Antibody variants against human neural cell adhesion molecule L1-like protein

The target, an Ig-like C2-type domain of this protein: PSVPKFPKEKIDPLEVEEGDPIVLPCNPPKGLPPLHIYWMNIELEHIEQDERVYMSQKGDLYFANVEEKDSRNDYCCFAAFPRLRTIVQKMPMKLT

The starting antibody Fv, with heavy and light chains each numbered sequentially: VH: QVQLQESGPGLVKPSETLSLTCTVSGFFIGANLWHWVRQAPGKGLEWLGVIWSRGRASYNTPFTSRLTISVDTSKNQFSLKLSSVTAADTAVYYCARQDSSYFDHWGQGTLVTVSS VL: EIVLTQSPDFQSVTPKEKVTITCRASQSVSKYLHWYQQKPDQSPKLLIKHATTLESGIPSRFSGSGSGTDFTLTINSLEAEDAATYYCQQNRKLPVTFGQGTKLEIK

Folding the sequences together gives this model.
Amino acid sequence: PSVPKFPKEKIDPLEVEEGDPIVLPCNPPKGLPPLHIYWMNIELEHIEQDERVYMSQKGDLYFANVEEKDSRNDYCCFAAFPRLRTIVQKMPMKLT
Amino acid sequence: QVQLQESGPGLVKPSETLSLTCTVSGFFIGANLWHWVRQAPGKGLEWLGVIWSRGRASYNTPFTSRLTISVDTSKNQFSLKLSSVTAADTAVYYCARQDSSYFDHWGQGTLVTVSS
Amino acid sequence: EIVLTQSPDFQSVTPKEKVTITCRASQSVSKYLHWYQQKPDQSPKLLIKHATTLESGIPSRFSGSGSGTDFTLTINSLEAEDAATYYCQQNRKLPVTFGQGTKLEIK
Repeated sequence: PSVPKFPKEKIDPLEVEEGDPIVLPCNPPKGLPPLHIYWMNIELEHIEQDERVYMSQKGDLYFANVEEKDSRNDYCCFAAFPRLRTIVQKMPMKLT
Repeated sequence: QVQLQESGPGLVKPSETLSLTCTVSGFFIGANLWHWVRQAPGKGLEWLGVIWSRGRASYNTPFTSRLTISVDTSKNQFSLKLSSVTAADTAVYYCARQDSSYFDHWGQGTLVTVSS
Repeated sequence: EIVLTQSPDFQSVTPKEKVTITCRASQSVSKYLHWYQQKPDQSPKLLIKHATTLESGIPSRFSGSGSGTDFTLTINSLEAEDAATYYCQQNRKLPVTFGQGTKLEIK
């Protein structure tokens, strides 16, 4: 049985002006349900969610209006498949 | 069945290197987050470090100069090396898996005594 | 570093009674606070994840509450098997830290 994997692809930096909205896509691989998606930076801090920064039901991370503090190069989407006993990580994404 | 098992020498001399291995079954090691935690006799839990995808590791501040955590995907194992040990490093050492932010699976622990 | 302070350090409690253990964080950990049970000569066992969610297989007499900096583990109607040391853990921010532990004795 194959293990779900994110594609190994180069992800270009996402550029956005302060105050504008942006979406960081997760696009998790297919695998055996259930699927749990969460976002952390490369220092393993969970991205705090509130009314401005939140995760959609399909796993994408939404910024309603970007602030300078959101500029980071290490946003990571994690897809956990409990029934497959595996957690896969998408390559880090950069927001500038 | 999921199991994490620590192994390594139970006695290490001062100034030498403590070396432990965690053997994992039921999980693919390259797709998970792996931690080392220790507990001195009669004391609380102390986090040592974590290793995750592609072998990136982070260490608790007091250990950054002495601690190395590594992974061997071919053996489904991850390892700890702690150099220049003293009696203060005597403890039970646990390996653990992180899911989300919590540790859902722990090894049974192995006591390492640092003594001349 | 985020310091977790548990209260009490030790408690002796009669079976069937309710026990409350608190954990206070030196700064907000949001919901990333977890509770573990450790019996003598055993490894820690996850009880409560994300402050309030009961881990699968854990008896319903265990519950957790709180967010931010103030958290509580509650055990309703204690049983003899609940004699153990209880730890809170935060993993909101590295380094991962644990509370100093609360030892429960059942009597």

The structures and binding effects described here may be plausible, but all are computed and none is measured.

1. What happens when heavy F27L and N32Y are made together in CDR-H1? The variant is expected to be a weaker binder than the start, which remains the parent, meaning the best design so far. In the parent, heavy Phe27 rests against target Arg85, while heavy Asn32 lightly brushes target Arg85, Thr86 and Ile87. The variant cannot be placed reliably on the target, so the effects of shrinking one side chain and enlarging the other cannot be told apart.

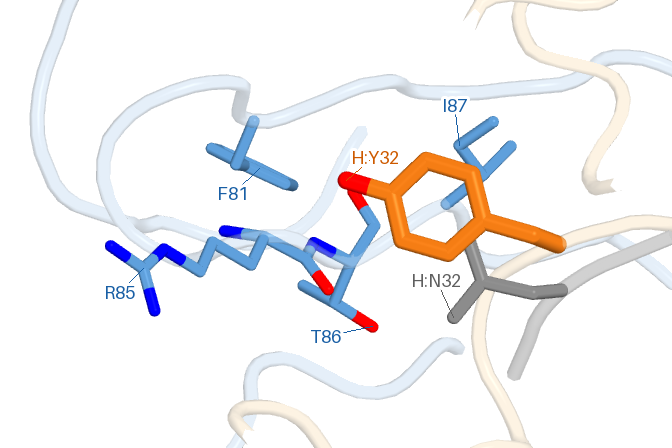
Heavy N32Y, laid onto the parent's pose near target Phe81, Arg85, Thr86 and Ile87, with the old side chain gray, the new one orange and target residues blue. Throughout, dashed lines are the polar contacts of just the one model drawn; the discussion ignores those that don't recur across predictions.

2. How does heavy S53P fare in CDR-H2? It is inferior by the score, and the parent is kept. Heavy Ser53 only grazes target Gln89, and the proline variant gives no dependable bound structure. Proline restricts the backbone and removes an amide hydrogen, so it may disturb the shape of the loop.

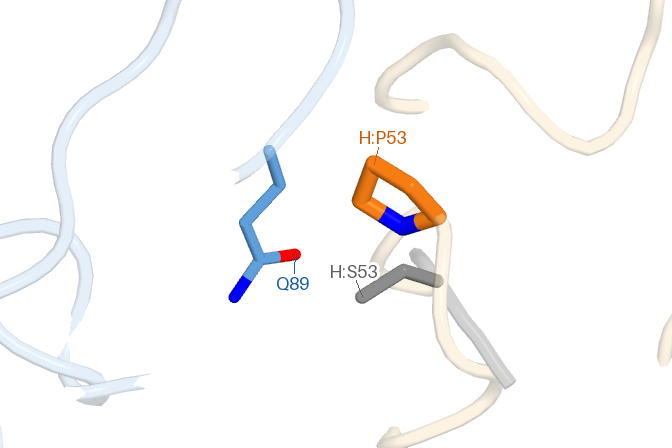
Heavy S53P beside target Gln89.

3. What does a positive charge do in CDR-L1, with light S30K? Weaker binding is expected, so the substitution is dropped. Light Ser30 sits at the edge of contact with target Glu48, where a lysine might seem able to form a salt bridge. The variant's placement is too uncertain to explain the result, but a nearby opposite charge evidently does not guarantee a gain.

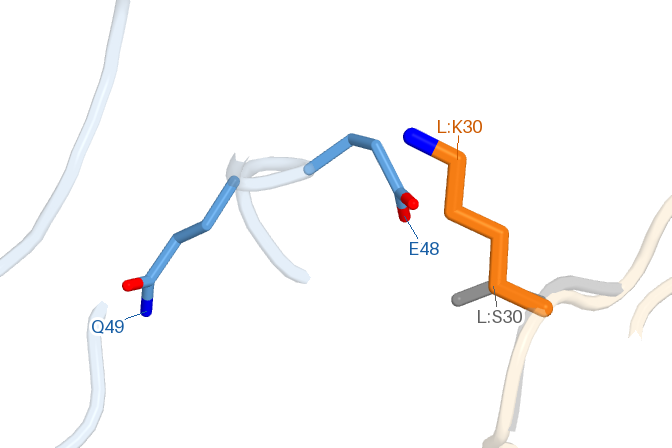
Light S30K, laid onto the parent's pose near target Glu48 and Gln49.

4. What about glutamate in CDR-H2, with heavy S53E? This variant is expected to be a stronger binder and becomes the parent. Where serine hardly reached target Gln89, the longer heavy Glu53 packs against it. Heavy Trp52 also gains a hydrogen bond to that glutamine, and heavy Phe28 meets target Val3. The closer fit probably outweighs any cost of heavy Arg54 now lying near target Lys8, another positive charge.

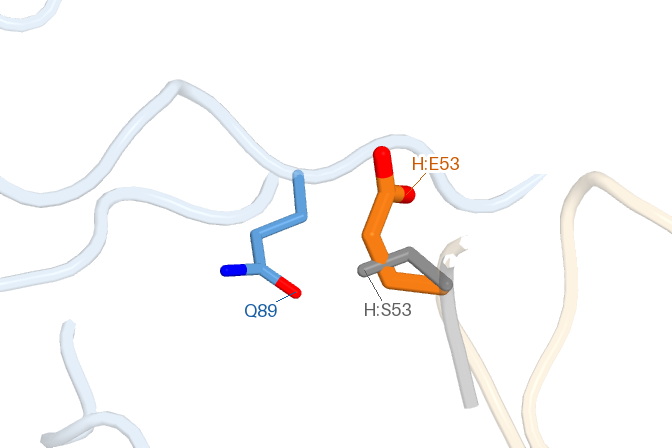
Heavy S53E beside target Gln89.

5. Does trimming the next residue in CDR-H2, with heavy R54A, make a difference? The variant is about level by the score, and the parent stays. Alanine removes the like-charge pairing with target Lys8 but makes no lasting contact of its own. Either the repulsion is mild, or relieving it is offset by losing the long arginine side chain.

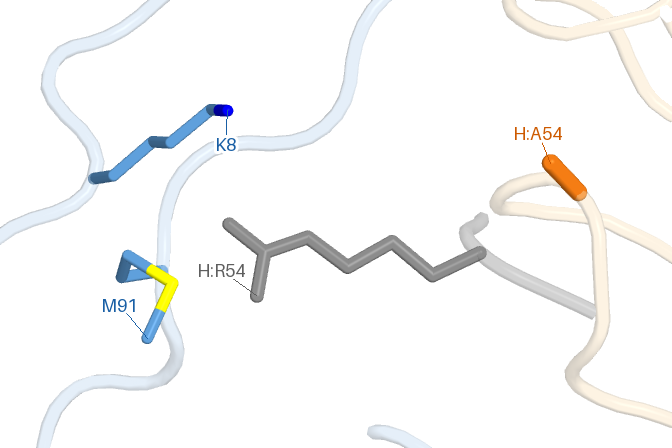
Heavy R54A with target Lys8 and Met91.

6. What follows when light L94Q puts a polar side chain into CDR-L3? The result is superior by the score, and L94Q joins heavy S53E in the parent. Light Leu94 lay against target Leu44, whereas light Gln94 hydrogen-bonds to the backbone of target Glu43. Elsewhere, heavy Asp99 gains a hydrogen bond to target Tyr38, while target His46 loses its packing with heavy Ser101 and its backbone-to-backbone bond with light Arg92. An amide that can pair with this target loop's backbone seems to suit the site better than hydrophobic contact alone.

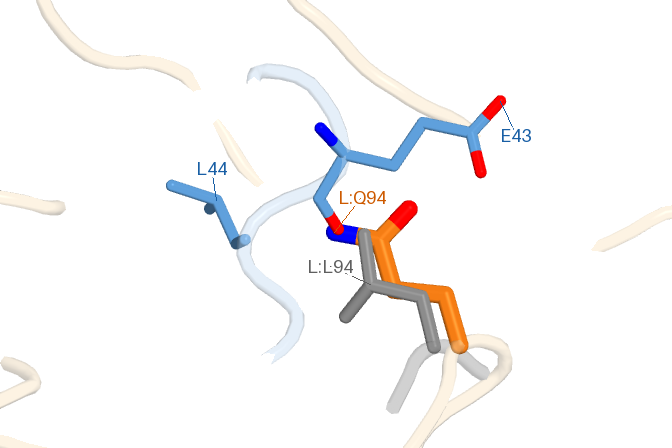
Light L94Q with target Glu43 and Leu44.

7. What is the effect of exchanging a CDR-H1 ring for a branched side chain, with heavy F28L? Predicted binding is essentially unchanged, so the parent keeps phenylalanine. Both side chains pack against target Val3, and an added contact between heavy Ala31 and target Thr86 brings no clear benefit. Either hydrophobic residue appears adequate here.

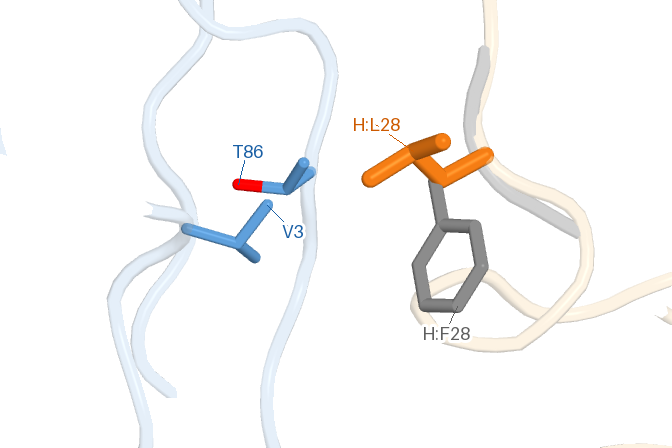
Heavy F28L with target Val3 and Thr86.

8. How does CDR-H3 respond to heavy S100G? The variant is expected to be a much weaker binder and is set aside. Heavy Ser100 packs against target Tyr38 and uses its backbone to hydrogen-bond to target Tyr38 and His46. Glycine only skims those residues and target Met40, and the bond from heavy Asp99 to target Tyr38 disappears too. Glycine still has the backbone groups, so the serine side chain probably helps hold them in position.

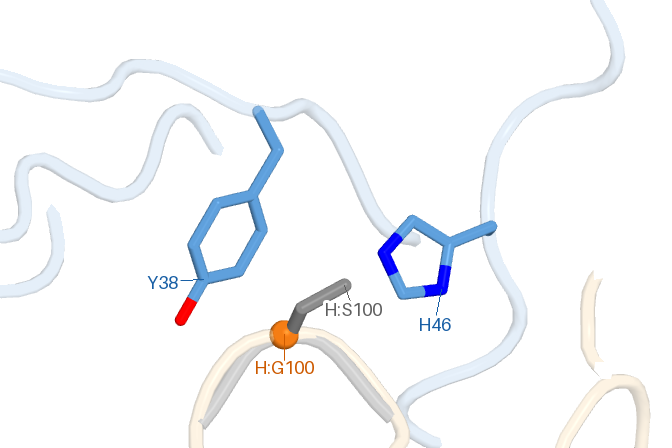
Heavy S100G with target Tyr38 and His46.

9. What does an aromatic ring do in CDR-L3, with light Q94Y? By the score this variant is far inferior, and glutamine stays. The parent's light Gln94 bonds to the backbone of target Glu43, but no trustworthy complex emerges with tyrosine. Since leucine and glutamine are both accommodated, the larger, rigid ring may simply not fit.

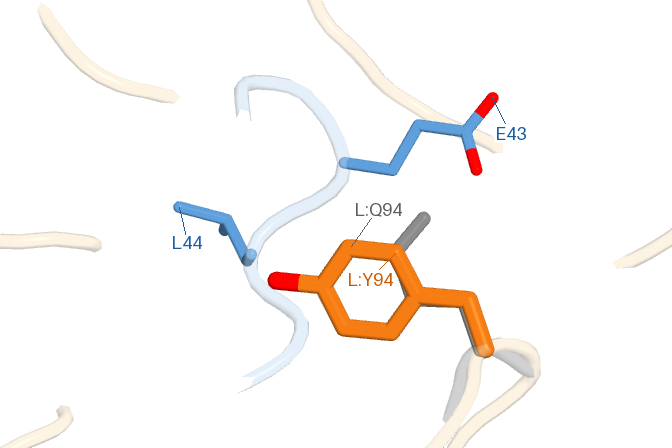
Light Q94Y, laid onto the parent's pose near target Glu43 and Leu44.

10. What comes of pairing heavy A57T in CDR-H2 with light N91G in CDR-L3? A stronger binder is expected, and both substitutions pass into the parent. Heavy position 57 has no consistent target contact before or after, and light position 91 goes from none to a faint touch on target Leu44. The main changes lie elsewhere: heavy Asn32 takes over from heavy Ala31 in hydrogen bonding to the backbone of target Ile87, and heavy Leu33 gains packing against target Phe78. Heavy Ser100 loses its backbone bond to target His46. The benefit looks indirect, perhaps a resettling of the loops, and cannot be assigned to either substitution alone.

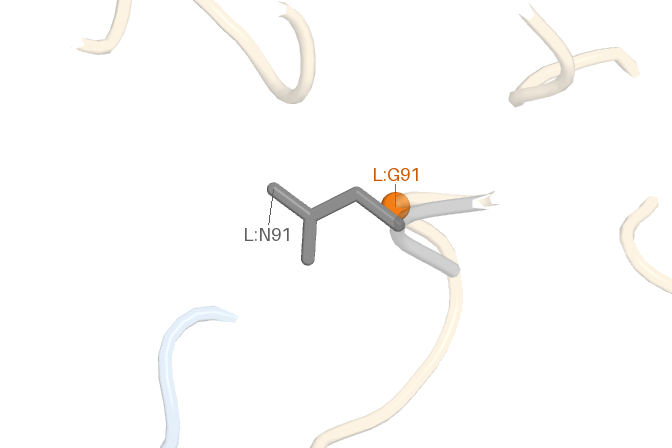
Light N91G, with no target residue close enough to be drawn.

11. How do heavy E53V in CDR-H2 and light R92Y in CDR-L3 perform together? The pair is far inferior by the score, and neither is kept. Heavy Val53 scarcely reaches target Gln89. Light Arg92 had a salt bridge and packing with target Glu48, plus a hydrogen bond to the backbone of target His46; tyrosine offers only a hydrogen bond to that glutamate. The backbone pairing with target Ile87 also shifts from heavy Asn32 back to heavy Ala31, while heavy Leu33 and Arg54 lose their packing with target Phe78 and Met91, respectively. Losing the salt bridge is a plausible cost, but either substitution could be responsible.

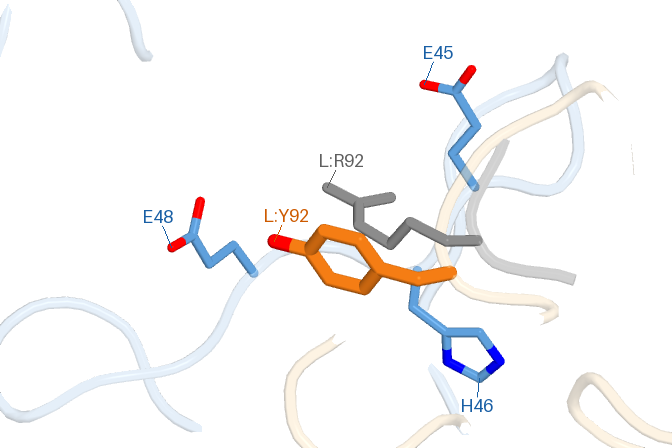
Light R92Y with target Glu45, His46 and Glu48.

12. What if two CDR-H3 serines become larger polar residues, with heavy S100N and S101T? Much weaker binding is expected, and the parent is unchanged. Heavy Ser100 fits against target Tyr38 and hydrogen-bonds to both it and target His46, while heavy Ser101 has only marginal contact with that histidine. Crowding is possible, but the variant has no reliable bound arrangement to show this or to separate the two substitutions.

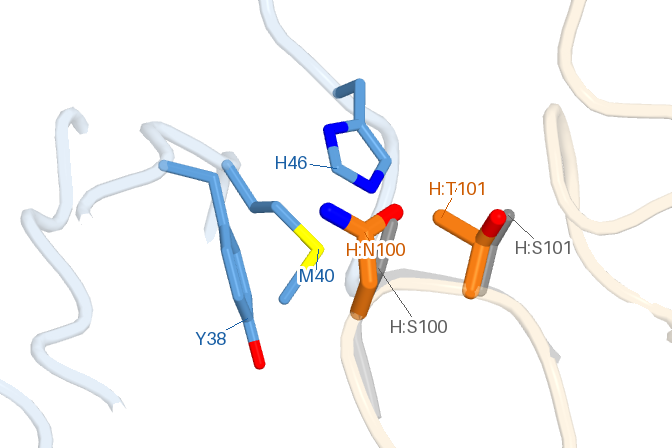
Heavy S100N and S101T, laid onto the parent's pose near target Tyr38, Met40 and His46.

13. What does heavy N32Y do by itself in CDR-H1? It is expected to make a far weaker binder, so asparagine is retained. In this parent, heavy Asn32 hydrogen-bonds to the backbone of target Arg85 and Ile87 and nestles against target Thr86. The variant cannot be positioned with confidence, but a bulky ring probably cannot replace a compact amide along this strand. Unlike variant 1, this comparison isolates the substitution, though in a different parent.

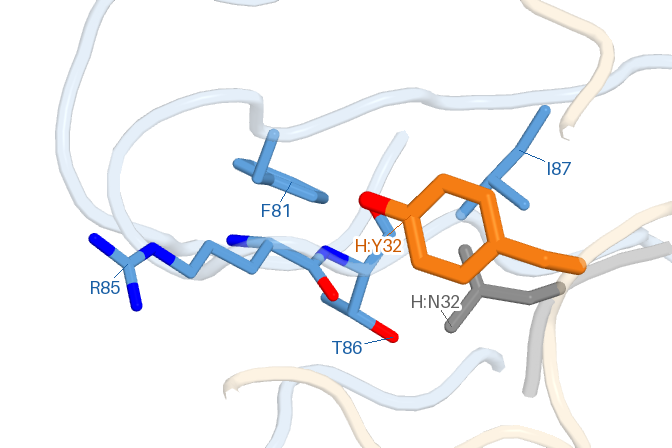
Heavy N32Y with target Phe81, Arg85, Thr86 and Ile87.

14. How does proline compare with serine in CDR-H3, with heavy S100P? It is inferior by the score and is not carried forward. Heavy Pro100 packs against target Tyr38, Met40 and Ile87 and makes a backbone hydrogen bond to target His46, but lacks serine's backbone bond to target Tyr38. Heavy Ala31 gains contacts with target Thr86 and Ile87, and light Arg92 gains a salt bridge with target Glu45. However, heavy Asn32 loses its bonds to target Ile87, and heavy Leu33 leaves target Phe78. The new contacts apparently do not repay those lost.

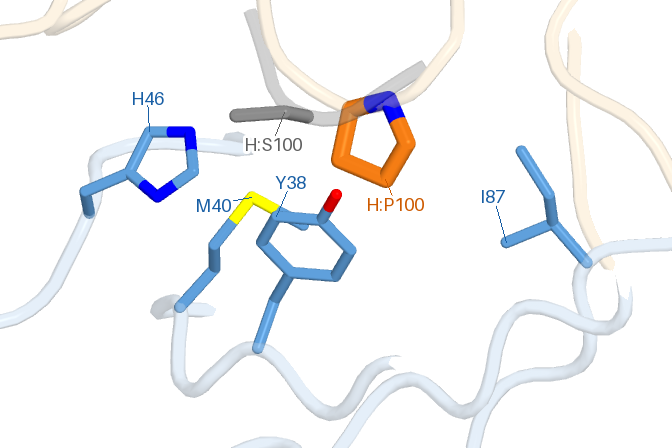
Heavy S100P with target Tyr38, Met40, His46 and Ile87.

15. What do two leucines bring, with heavy A31L in CDR-H1 and heavy S100L in CDR-H3? This variant is expected to be a much weaker binder, and the parent stands. Heavy Ala31 only brushes target Thr86, Ile87 and Val88, whereas heavy Ser100 bonds to target Tyr38 and His46. No dependable structure shows what the leucines do. The loss fits the other results at heavy position 100, although A31L may contribute.

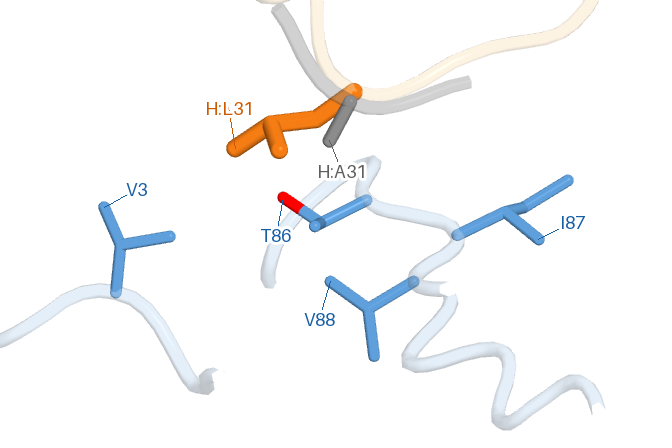
Heavy A31L with target Val3, Thr86, Ile87 and Val88.

The best design overall is variant 10, which carries heavy S53E and A57T with light N91G and L94Q. It is expected to be a far stronger binder than the start, and its interface is predicted with moderate confidence.

Its sequence: VH: QVQLQESGPGLVKPSETLSLTCTVSGFFIGANLWHWVRQAPGKGLEWLGVIWERGRTSYNTPFTSRLTISVDTSKNQFSLKLSSVTAADTAVYYCARQDSSYFDHWGQGTLVTVSS VL: EIVLTQSPDFQSVTPKEKVTITCRASQSVSKYLHWYQQKPDQSPKLLIKHATTLESGIPSRFSGSGSGTDFTLTINSLEAEDAATYYCQQGRKQPVTFGQGTKLEIK

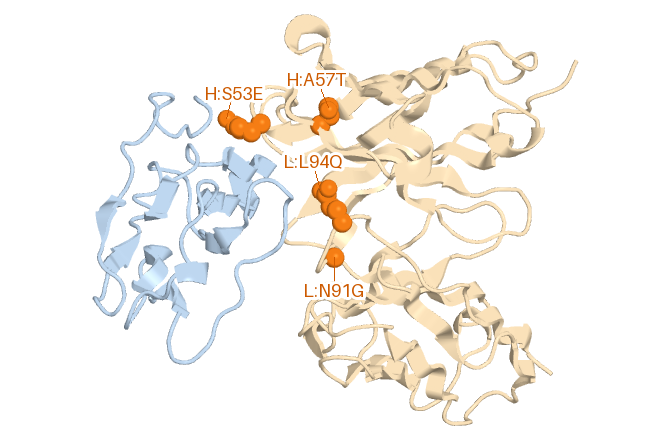
The whole final complex, with the target pale blue, the binder pale orange and the side chains that differ from the start as orange spheres.

The predictions favor a binder that hydrogen-bonds to the target's backbone around a hydrophobic patch. Heavy Leu33, Val50 and Trp52 together cover that patch, formed by target Ile42, Leu44, Phe78 and Ile87, although no variant tests these three positions. Around it, the favored residues are a compact asparagine at heavy 32 for the target strand from Arg85 to Ile87, a glutamine at light 94 for the backbone of target Glu43, and a small, polar serine at heavy 100, which works beside heavy Asp99 at target Tyr38 and also reaches target His46. Glutamate at heavy 53 suits target Gln89. Arginine at light 92 appears to suit target Glu48, though it is only replaced as part of a pair. Heavy Thr57 and light Gly91 are best kept together.

There is some freedom at heavy 28, where leucine matches phenylalanine, and at heavy 54, where alanine matches arginine. The predictions disfavor tyrosine at heavy 32 or light 94, proline at heavy 53, lysine at light 30, and every tested variant that replaces heavy Ser100.